# Mutations in an antibody Fv modeled against NifT

The methionine at the very start of NifT offers a binder both a greasy side chain and the exposed backbone of a chain end. The target, the nitrogen fixation protein NifT from Pseudomonadota, presents it beside strands that mix nonpolar and charged residues. All structures and binding outcomes here are computed predictions, and none comes from an assay.

Target sequence: MPEVILRRNAQGTLLCYVAKRDLEAAVVAMEHDAEDRWGGTLSLANGERFFIEPRSSRPALPVTLRANKV

Starting antibody Fv: VH: QVQLVQSGAEVKKPGSSVKVSCKAFGGNFSKIFISWVRQAPGQGLEWMGRILAKFDATNYAQKFQGRVTLIADKSTNTAYMELSSLRSEDTAVYYCAGAPSIEDSEYFQIWGQGTMVTVSS VL: DIQMTQSPSSLSASVGDRVTITCRASQGIDNDLAWYQQKPEKAPKSLIYAASSLQSGVPSRFSGSGSGTDFTLTISSLQPEDFATYYCQQSYDFPYTFGGGTKVEIK

Folding the sequences together gives this model.
């Protein structure tokens, strides 16, 4: 299953962990990052991009989400 | 190889809570997803949730959301499953299960021996 | 939730028989399917992962096939130690779900 774990480190940086690859990178952009719409395309510092289904509210972190590489 | 050893059987009254332990031997505990699967007498298998100790990252089956809490203690290589507001329907054998590496985390290659939890008045 | 429908729910067979158990997913799950064997009062044992990959230490008479929605576990020549209950499990999406089980009994 394609999945990512989103979390914040002690400095408040949003990190994306790709569990199947034991790989973590900072999230440098998110398509929707508003109080009432969160998700869509994530852009990582390593150049990779993932799509997570947009939702109507920001989830508590850490969170595990289904993500498809785009 | 990784082994999972669970705590002993428990008898509980309705409305109470139970906390089942699952100690891991071998492998890298922080990088193993520990899943919890239960089986009521004469019934099939039901996945409850999982935890990754590295980030305390959890996934819960919606059915158990709000009643189950998964905990990982890296200092003792032990995972815990706590189930609250017990009902007679929670009578089951509770298993912890996982894989020797994070790349295989979705396949339950390693199982604990099971912990019988009986809920009766 | 992805529902996993196993059939048959039980079967009777003799030693040496070819046994086929099927598992159908309510949506496509690619090859994210595992098979387990469980004997009474024991934890499940992994047989097959990724639909068709044989777990280490499992006899070659066990094989898995299928992708998408329809999956099959085959035991080519049933042995006395193979009388057990078999479960499929999908890992495509949360919650992970199991089939209802197939009990293989002595005829």
């Amino acid at each position: 299953m394609p999945e990512v774990i989103l979390r914040r480190n002690a400095q408040g940086t949003l990190l994306c962990y790709v569990a199947k690859r034991d790989l973590e990178a900072a999230v440098v952009a998110m398509e929707h990052d508003a109080e009432d719409r969160w998700g869509g395309t994530l852009s990582l510092a390593n150049g990779e991009r993932f799509f997570i289904e947009p939702r109507s509210s920001r989830p508590a972190l850490p969170v595990t989400l289904r993500a498809n590489k785009v | 190889q990784v082994q999972l050893v669970q705590s002993g059987a428990e008898v509980k009254k309705p409305g109470s809570s139970v906390k089942v332990s699952c100690k891991a031997f071998g492998g890298n505990f922080s990088k193993i997803f520990i899943s919890w699967v239960r089986q009521a007498p004469g019934q099939g298998l039901e996945w409850m949730g999982r935890i990754l100790a590295k980030f305390d990252a959890t996934n819960y089956a919606q059915k158990f959301q709000g009643r189950v809490t998964l905990i990982a203690d890296k200092s003792t290589n032990t995972a815990y499953m706590e189930l609250s507001s017990l009902r007679s329907e929670d009578t089951a054998v509770y298993y912890c299960a996982g894989a020797p590496s994070i790349e295989d985390s979705e396949y339950f290659q390693i199982w604990g021996q099971g912990t019988m939890v009986t809920v009766s008045s | 939730d992805i529902q996993m429908t196993q059939s048959p729910s039980s079967l009777s067979a003799s030693v040496g028989d070819r046994v086929t158990i099927t598992c159908r997913a309510s949506q496509g799950i690619d090859n994210d399917l595992a098979w387990y064997q469980q004997k009474p009062e024991k934890a499940p044992k992994s047989l097959i992962y990724a639909a068709s990959s044989l777990q280490s230490g499992v006899p070659s008479r066990f094989s898995g096939s299928g992708s998408g929605t329809d999956f099959t576990l085959t035991i080519s020549s049933l042995q006395p130690e193979d009388f057990a209950t078999y479960y499929c499990q999908q890992s495509y999406d949360f919650p992970y779900t199991f089939g209802g089980g197939t009990k293989v009994e002595i005829k």

The prefixes H: and L: mark the binder's heavy and light chains, and unprefixed residues belong to the target. Numbering is sequential along each chain. Initially, CDR-H1 and CDR-H2 cover Ile5, Arg7 and Tyr17 and pair charges with Glu3 and Asp22. CDR-H3 reaches Ala19 and Lys20, while CDR-L3 meets Met1, Thr64 and Arg66. Each round mutates the best design so far, called the incumbent.

Round 1. Mutating H:isoleucine 102 to threonine and H:glutamate 103 to lysine, both in CDR-H3, appears in the model to enhance binding. H:Ile102 packs against Tyr17 and Ala19, whereas the threonine keeps Ala19 and hydrogen-bonds to its backbone. H:Lys103 rests on Lys20 as the glutamate does, and H:Lys54 loses its salt bridge to Asp22. The new hydrogen bond may help, but neither mutation is isolated. Both are carried forward.

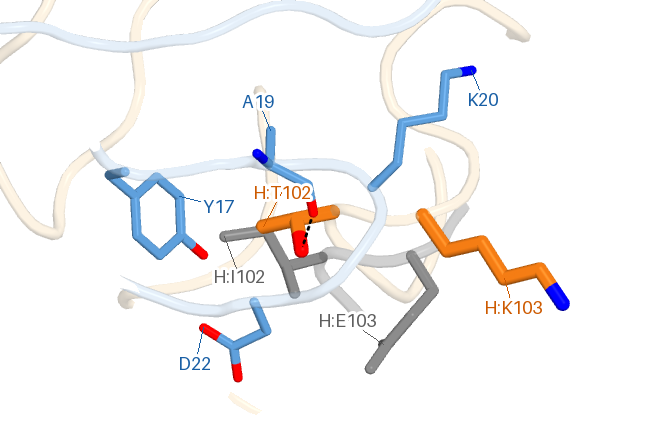
H:isoleucine 102 to threonine and H:glutamate 103 to lysine, with old side chains gray, new ones orange, and the target's Tyr17, Ala19, Lys20 and Asp22 blue. Here and below, any dashes link polar atoms that lie close in one sampled model; the discussion ignores those that don't recur across predictions.

Round 2. Predicted binding strength for H:phenylalanine 33 to tyrosine, in CDR-H1, is lower than for the incumbent. The phenylalanine lies against Ile5 and Ala19, while the variant cannot be placed reliably on the target. This nonpolar patch may have no room or partner for an added hydroxyl. H:Phe33 stays.

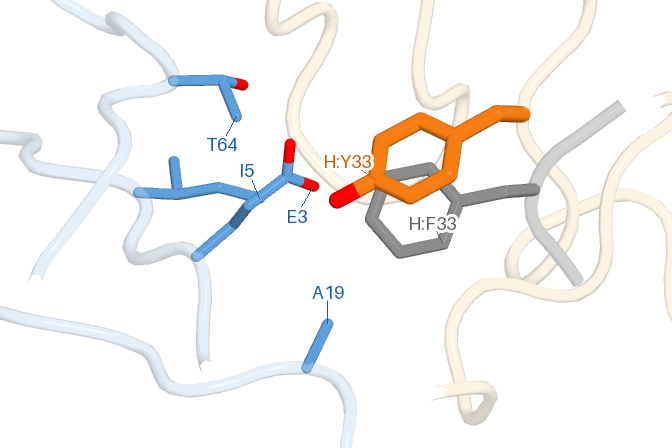
H:phenylalanine 33 to tyrosine, with Glu3, Ile5, Ala19 and Thr64.

Round 3. The variant L:tyrosine 92 to lysine, in CDR-L3, gives a large predicted affinity loss. The tyrosine makes a backbone hydrogen bond to Arg66, and with lysine the model finds no dependable binding arrangement. Lysine could supply the same backbone, which points to the side chain: a positive charge replaces a ring beside an arginine. The mutation is dropped.

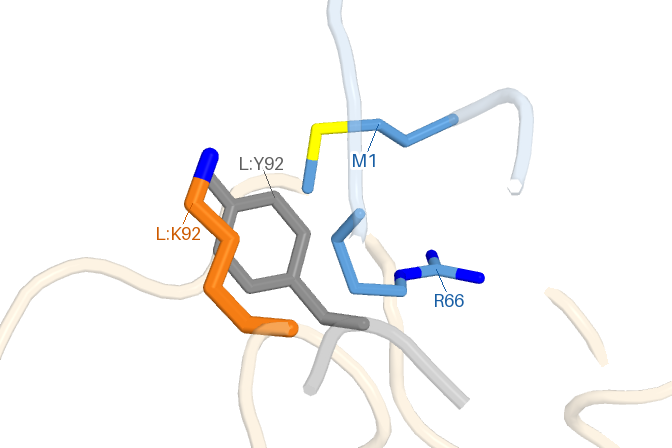
L:tyrosine 92 to lysine, with Met1 and Arg66.

Round 4. Computed affinity after mutating H:phenylalanine 55 to isoleucine and H:asparagine 59 to serine, in CDR-H2, turns out about unchanged. Isoleucine covers Ile5, Arg7 and Tyr17 as the ring does, and serine turns a marginal contact with Thr64 into a hydrogen bond. H:Leu52 also gains Tyr17, and H:Lys54 regains Asp22. A branched nonpolar residue seems workable at H:55, at least alongside the serine, but the incumbent stands.

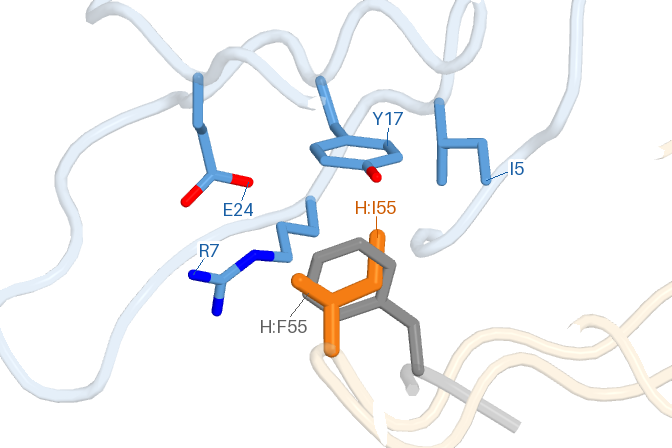
H:phenylalanine 55 to isoleucine, with Ile5, Arg7, Tyr17 and Glu24.

Round 5. The model next carries H:serine 105 to proline, in CDR-H3, which appears to leave binding essentially unaffected. Serine hydrogen-bonds to Glu3, whereas proline only grazes it. Either that bond is worth little or a stiffer loop offsets its loss. The serine remains.

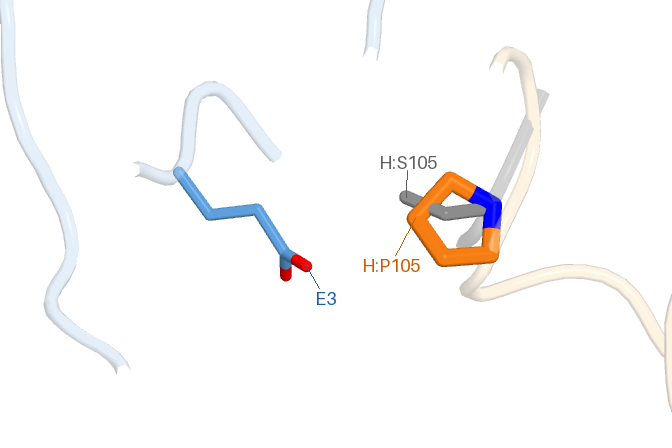
H:serine 105 to proline, with Glu3.

Round 6. With H:lysine 54 to tyrosine and H:threonine 102 to tryptophan, predicted binding strength is far below the incumbent's. The lysine only brushes Tyr17, while the threonine packs against Ala19 and bonds to its backbone. The variant has no reliable placement. Bulky rings may crowd this side of the site, although either mutation could be responsible. Neither is kept.

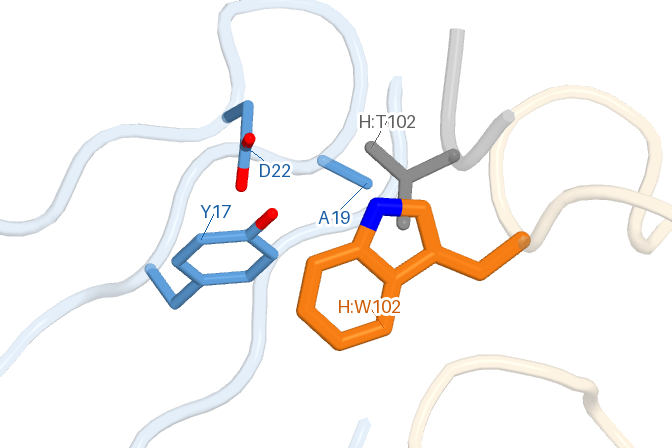
H:threonine 102 to tryptophan, with Tyr17, Ala19 and Asp22.

Round 7. The variant combining H:glutamate 106 to aspartate with L:serine 91 to threonine gives a predicted affinity gain. The shorter acid in CDR-H3 preserves the hydrogen bond to the Met1 backbone and the salt bridge to Lys20, though it sits near the like charge of Glu3. In CDR-L3, L:Ser91 has no stable contact, whereas L:Thr91 bonds to Met1 backbone to backbone. The pair may seat the target's chain end more snugly, and both mutations enter the incumbent.

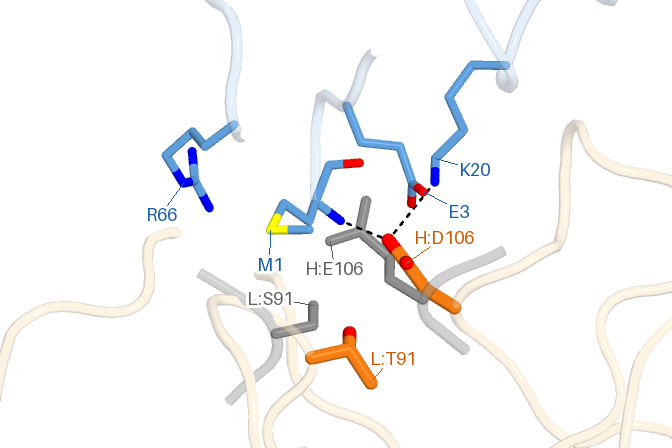
H:glutamate 106 to aspartate and L:serine 91 to threonine, with Met1, Glu3, Lys20 and Arg66.

Round 8. Modeled affinity following H:alanine 57 to asparagine and H:threonine 102 to valine comes out roughly level. In CDR-H2, asparagine keeps the alanine's packing on Ile5 and adds a hydrogen bond to Thr64. Valine, lacking a hydroxyl, gives up Ala19 and lies against Asp22, while H:Lys54 leaves Tyr17. Gains and losses may cancel, and the incumbent is retained.

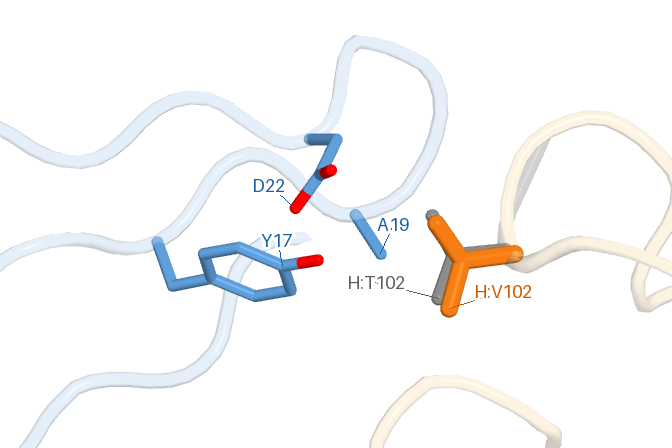
H:threonine 102 to valine, with Tyr17, Ala19 and Asp22.

Round 9. Modeled together, H:arginine 50 to asparagine and L:aspartate 93 to threonine appear to impair binding severely. The CDR-H2 arginine forms a salt bridge with Glu3, and the CDR-L3 aspartate skims Met1. Neither replacement holds a contact. L:Thr91 and L:Phe94 also release Met1, although H:Leu52 gains Ile5 and H:Ala57 gains Pro62. The lost salt bridge is a likely cause, though it is not isolated here. Both mutations are discarded.

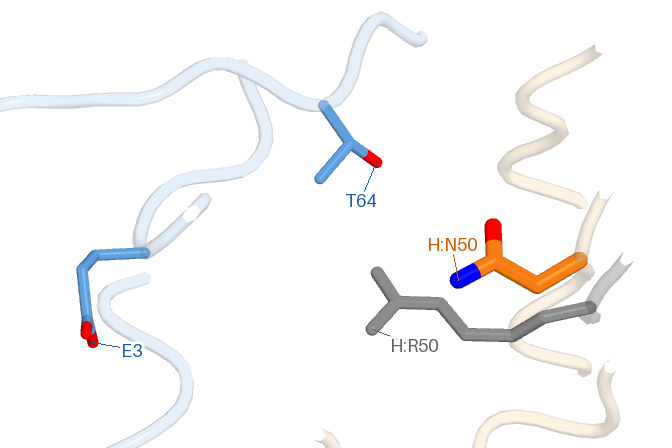
H:arginine 50 to asparagine, with Glu3 and Thr64.

Round 10. Predicted binding strength for H:lysine 54 to methionine with H:serine 105 to histidine is higher than for the incumbent. Methionine packs on Tyr17 as lysine does in this background, but without a charge. Where serine now only grazes Glu3 and Lys20, histidine packs against both and hydrogen-bonds to Glu3. H:Thr102 loses its packing on Ala19. Longer reach and a neutral partner for Tyr17 could each contribute, and both mutations are adopted.

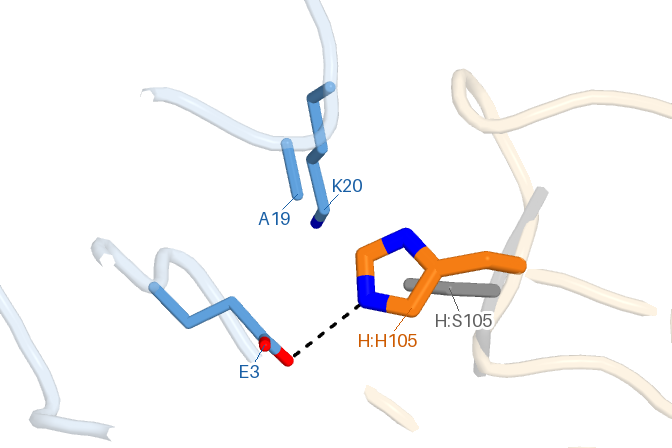
H:serine 105 to histidine, with Glu3, Ala19 and Lys20.

Round 11. The variant pairing H:phenylalanine 55 to serine with L:tyrosine 92 to tryptophan shows a large predicted affinity loss. The original rings cover Ile5, Arg7 and Tyr17 on one side and Arg66 on the other, and the variant yields no trustworthy complex. Serine is probably too small to do what phenylalanine and isoleucine do, and tryptophan may fit poorly, but their effects cannot be separated. The incumbent stands.

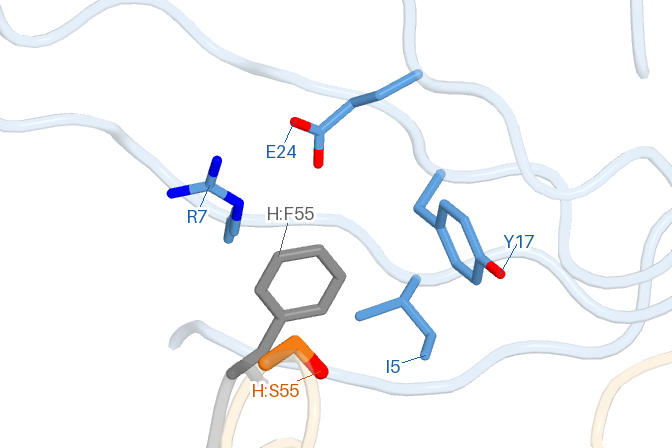
H:phenylalanine 55 to serine, with Ile5, Arg7, Tyr17 and Glu24.

Round 12. Computed affinity following H:lysine 31 to tyrosine and H:threonine 102 to lysine turns out lower. H:Lys31, in CDR-H1, packs against Asp22 and forms a salt bridge with it, whereas tyrosine makes only glancing contact with Asp22 and Tyr17. H:Lys102 takes over the bridge at the expense of the Ala19 backbone bond, and H:His105 stops packing on Glu3. Relocating the charge apparently does not repay these losses, so neither mutation is kept.

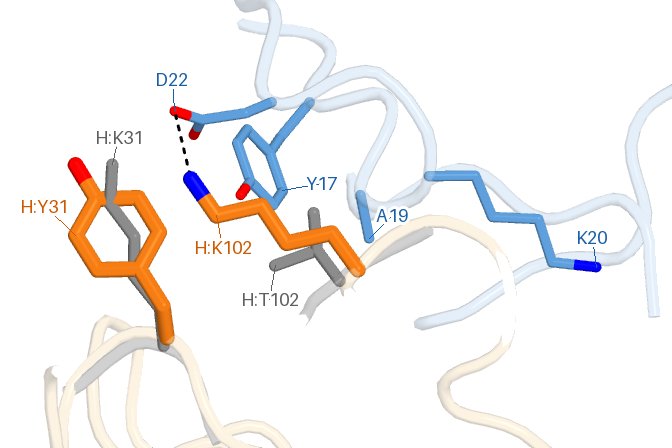
H:threonine 102 to lysine and H:lysine 31 to tyrosine, with Tyr17, Ala19, Lys20 and Asp22.

Round 13. The next mutation, H:alanine 57 to leucine, appears in the model to enhance binding. Alanine reaches only Ile5, while leucine extends to Pro62 and Val63, and H:Thr102 recovers its packing on Ala19. This single mutation suggests that the alanine leaves useful nonpolar surface uncovered. H:Leu57 joins the incumbent.

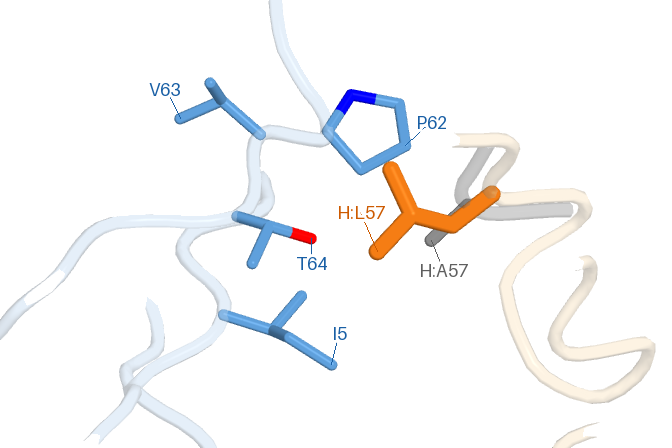
H:alanine 57 to leucine, with Ile5, Pro62, Val63 and Thr64.

Round 14. For L:aspartate 32 to arginine with L:phenylalanine 94 to tryptophan, predicted binding strength falls far below the incumbent's. The CDR-L1 aspartate lightly touches Met1 and Pro2, whereas arginine brings positive charge close to Lys20. Tryptophan keeps Thr64 but leaves Met1, packing on Arg66 and making a backbone hydrogen bond to it. L:Tyr92 picks up Met1 and H:Asp106 bridges to Lys20, but H:Phe33 loses Ile5 and H:His105 loses Glu3. Repulsion and bulk may both disturb the fit. Both mutations are dropped.

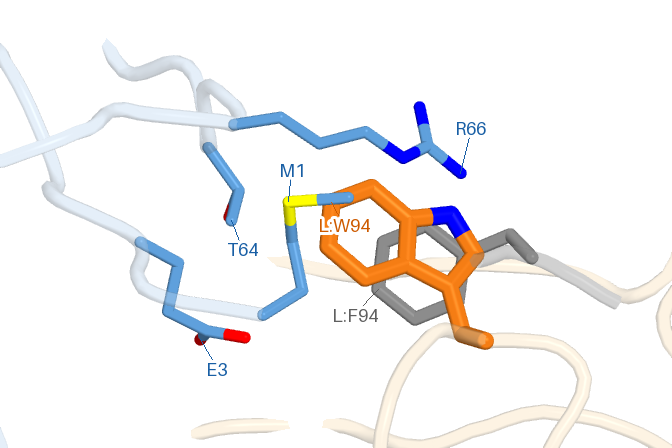
L:phenylalanine 94 to tryptophan, with Met1, Glu3, Thr64 and Arg66.

Round 15. The variant H:arginine 50 to aspartate gives a large predicted affinity loss. The Glu3 salt bridge disappears, and the aspartate finds no lasting partner. H:Phe33 loses Ile5 and Ala19, and H:His105 loses its bond to Glu3, despite new contacts from H:Thr102 to Tyr17, H:Lys103 to Lys20 and L:Asp32 to Met1. Together with round 9, this suggests that Glu3 needs a long, positive partner here. The arginine stays.

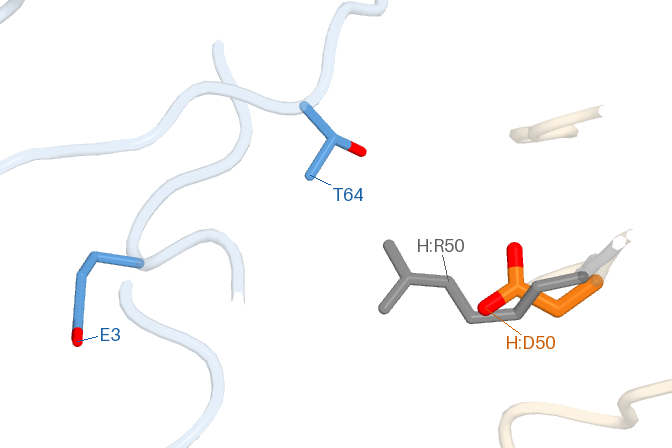
H:arginine 50 to aspartate, with Glu3 and Thr64.

Round 16. Modeled affinity after H:phenylalanine 55 to tyrosine and L:phenylalanine 94 to leucine comes out lower. Tyrosine preserves the packing on Ile5, Arg7 and Tyr17 and adds a hydrogen bond to Glu24, while H:Asp106 gains a bridge to Lys20. Leucine holds Met1 but loses Thr64. That loss may outweigh the added polar contacts, though a cost from the tyrosine cannot be excluded. The incumbent is retained.

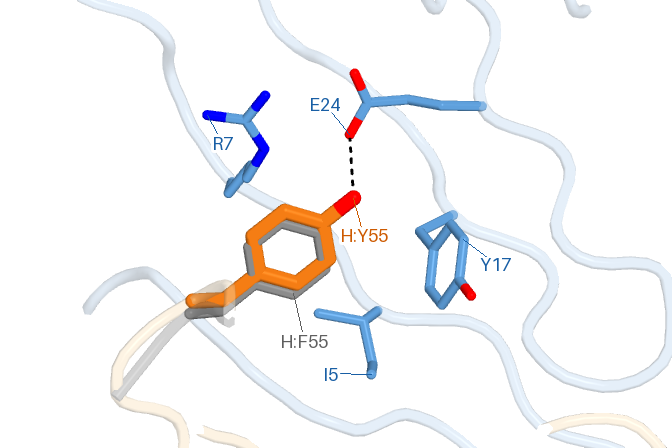
H:phenylalanine 55 to tyrosine, with Ile5, Arg7, Tyr17 and Glu24.

Round 17. Mutating H:leucine 57 to glycine appears in the model to impair binding severely. Leucine covers Ile5, Pro62 and Val63, and the glycine variant cannot be positioned with confidence. Alanine, asparagine and leucine all reach Ile5, so removing the side chain probably forfeits that packing and may also loosen the loop. The leucine stays.

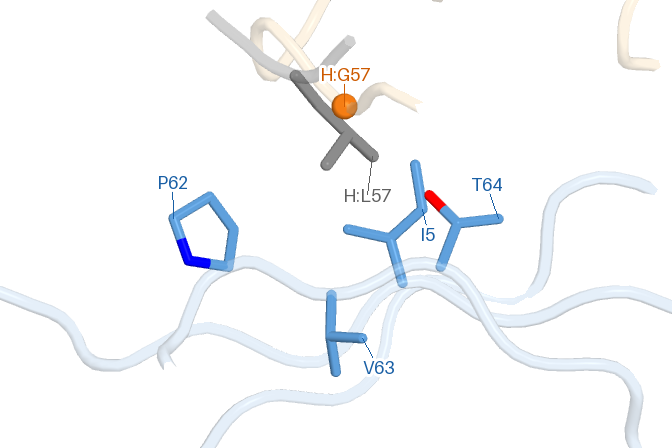
H:leucine 57 to glycine, with Ile5, Pro62, Val63 and Thr64.

The best design overall is the incumbent from round 13, which carries H:Met54, H:Leu57, H:Thr102, H:Lys103, H:His105, H:Asp106 and L:Thr91. Its interface is modeled with confidence, and its predicted binding is far stronger than that of the starting design.

Final sequence: VH: QVQLVQSGAEVKKPGSSVKVSCKAFGGNFSKIFISWVRQAPGQGLEWMGRILAMFDLTNYAQKFQGRVTLIADKSTNTAYMELSSLRSEDTAVYYCAGAPSTKDHDYFQIWGQGTMVTVSS VL: DIQMTQSPSSLSASVGDRVTITCRASQGIDNDLAWYQQKPEKAPKSLIYAASSLQSGVPSRFSGSGSGTDFTLTISSLQPEDFATYYCQQTYDFPYTFGGGTKVEIK

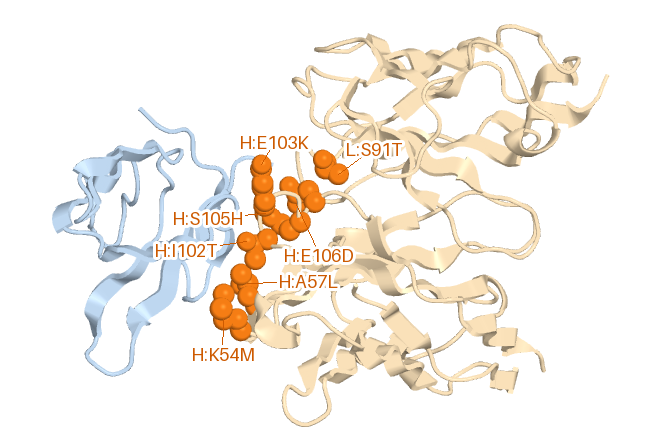
The final complex, with the target pale blue, the binder pale orange, and side chains that differ from the start as orange spheres.

The predictions favor nonpolar cover around Ile5: phenylalanine at H:33, a large hydrophobic residue at H:55, and leucine at H:57 to reach Pro62 and Val63. They also favor positive partners for the target's acids, most clearly H:Arg50 for Glu3 and less certainly H:Lys31 for Asp22. In the light chain, L:Tyr92 suits Arg66, and L:Phe94 spans Met1 and Thr64.

Other preferences rest on paired mutations and are less firm. These are methionine at H:54 against Tyr17, histidine at H:105 against Glu3, and small polar residues that meet exposed backbone, with H:Thr102 at Ala19 and H:Asp106 and L:Thr91 at Met1.

The predictions argue against removing the charge at H:50, adding a hydroxyl at H:33, stripping the side chain from H:57, or placing lysine at L:92. They also caution against serine at H:55, arginine at L:32, tyrosine at H:54 and tryptophan at H:102, L:92 or L:94, although each is tested only alongside another mutation. Added hydrogen bonds or salt bridges do not reliably improve predicted binding when existing contacts are given up in exchange.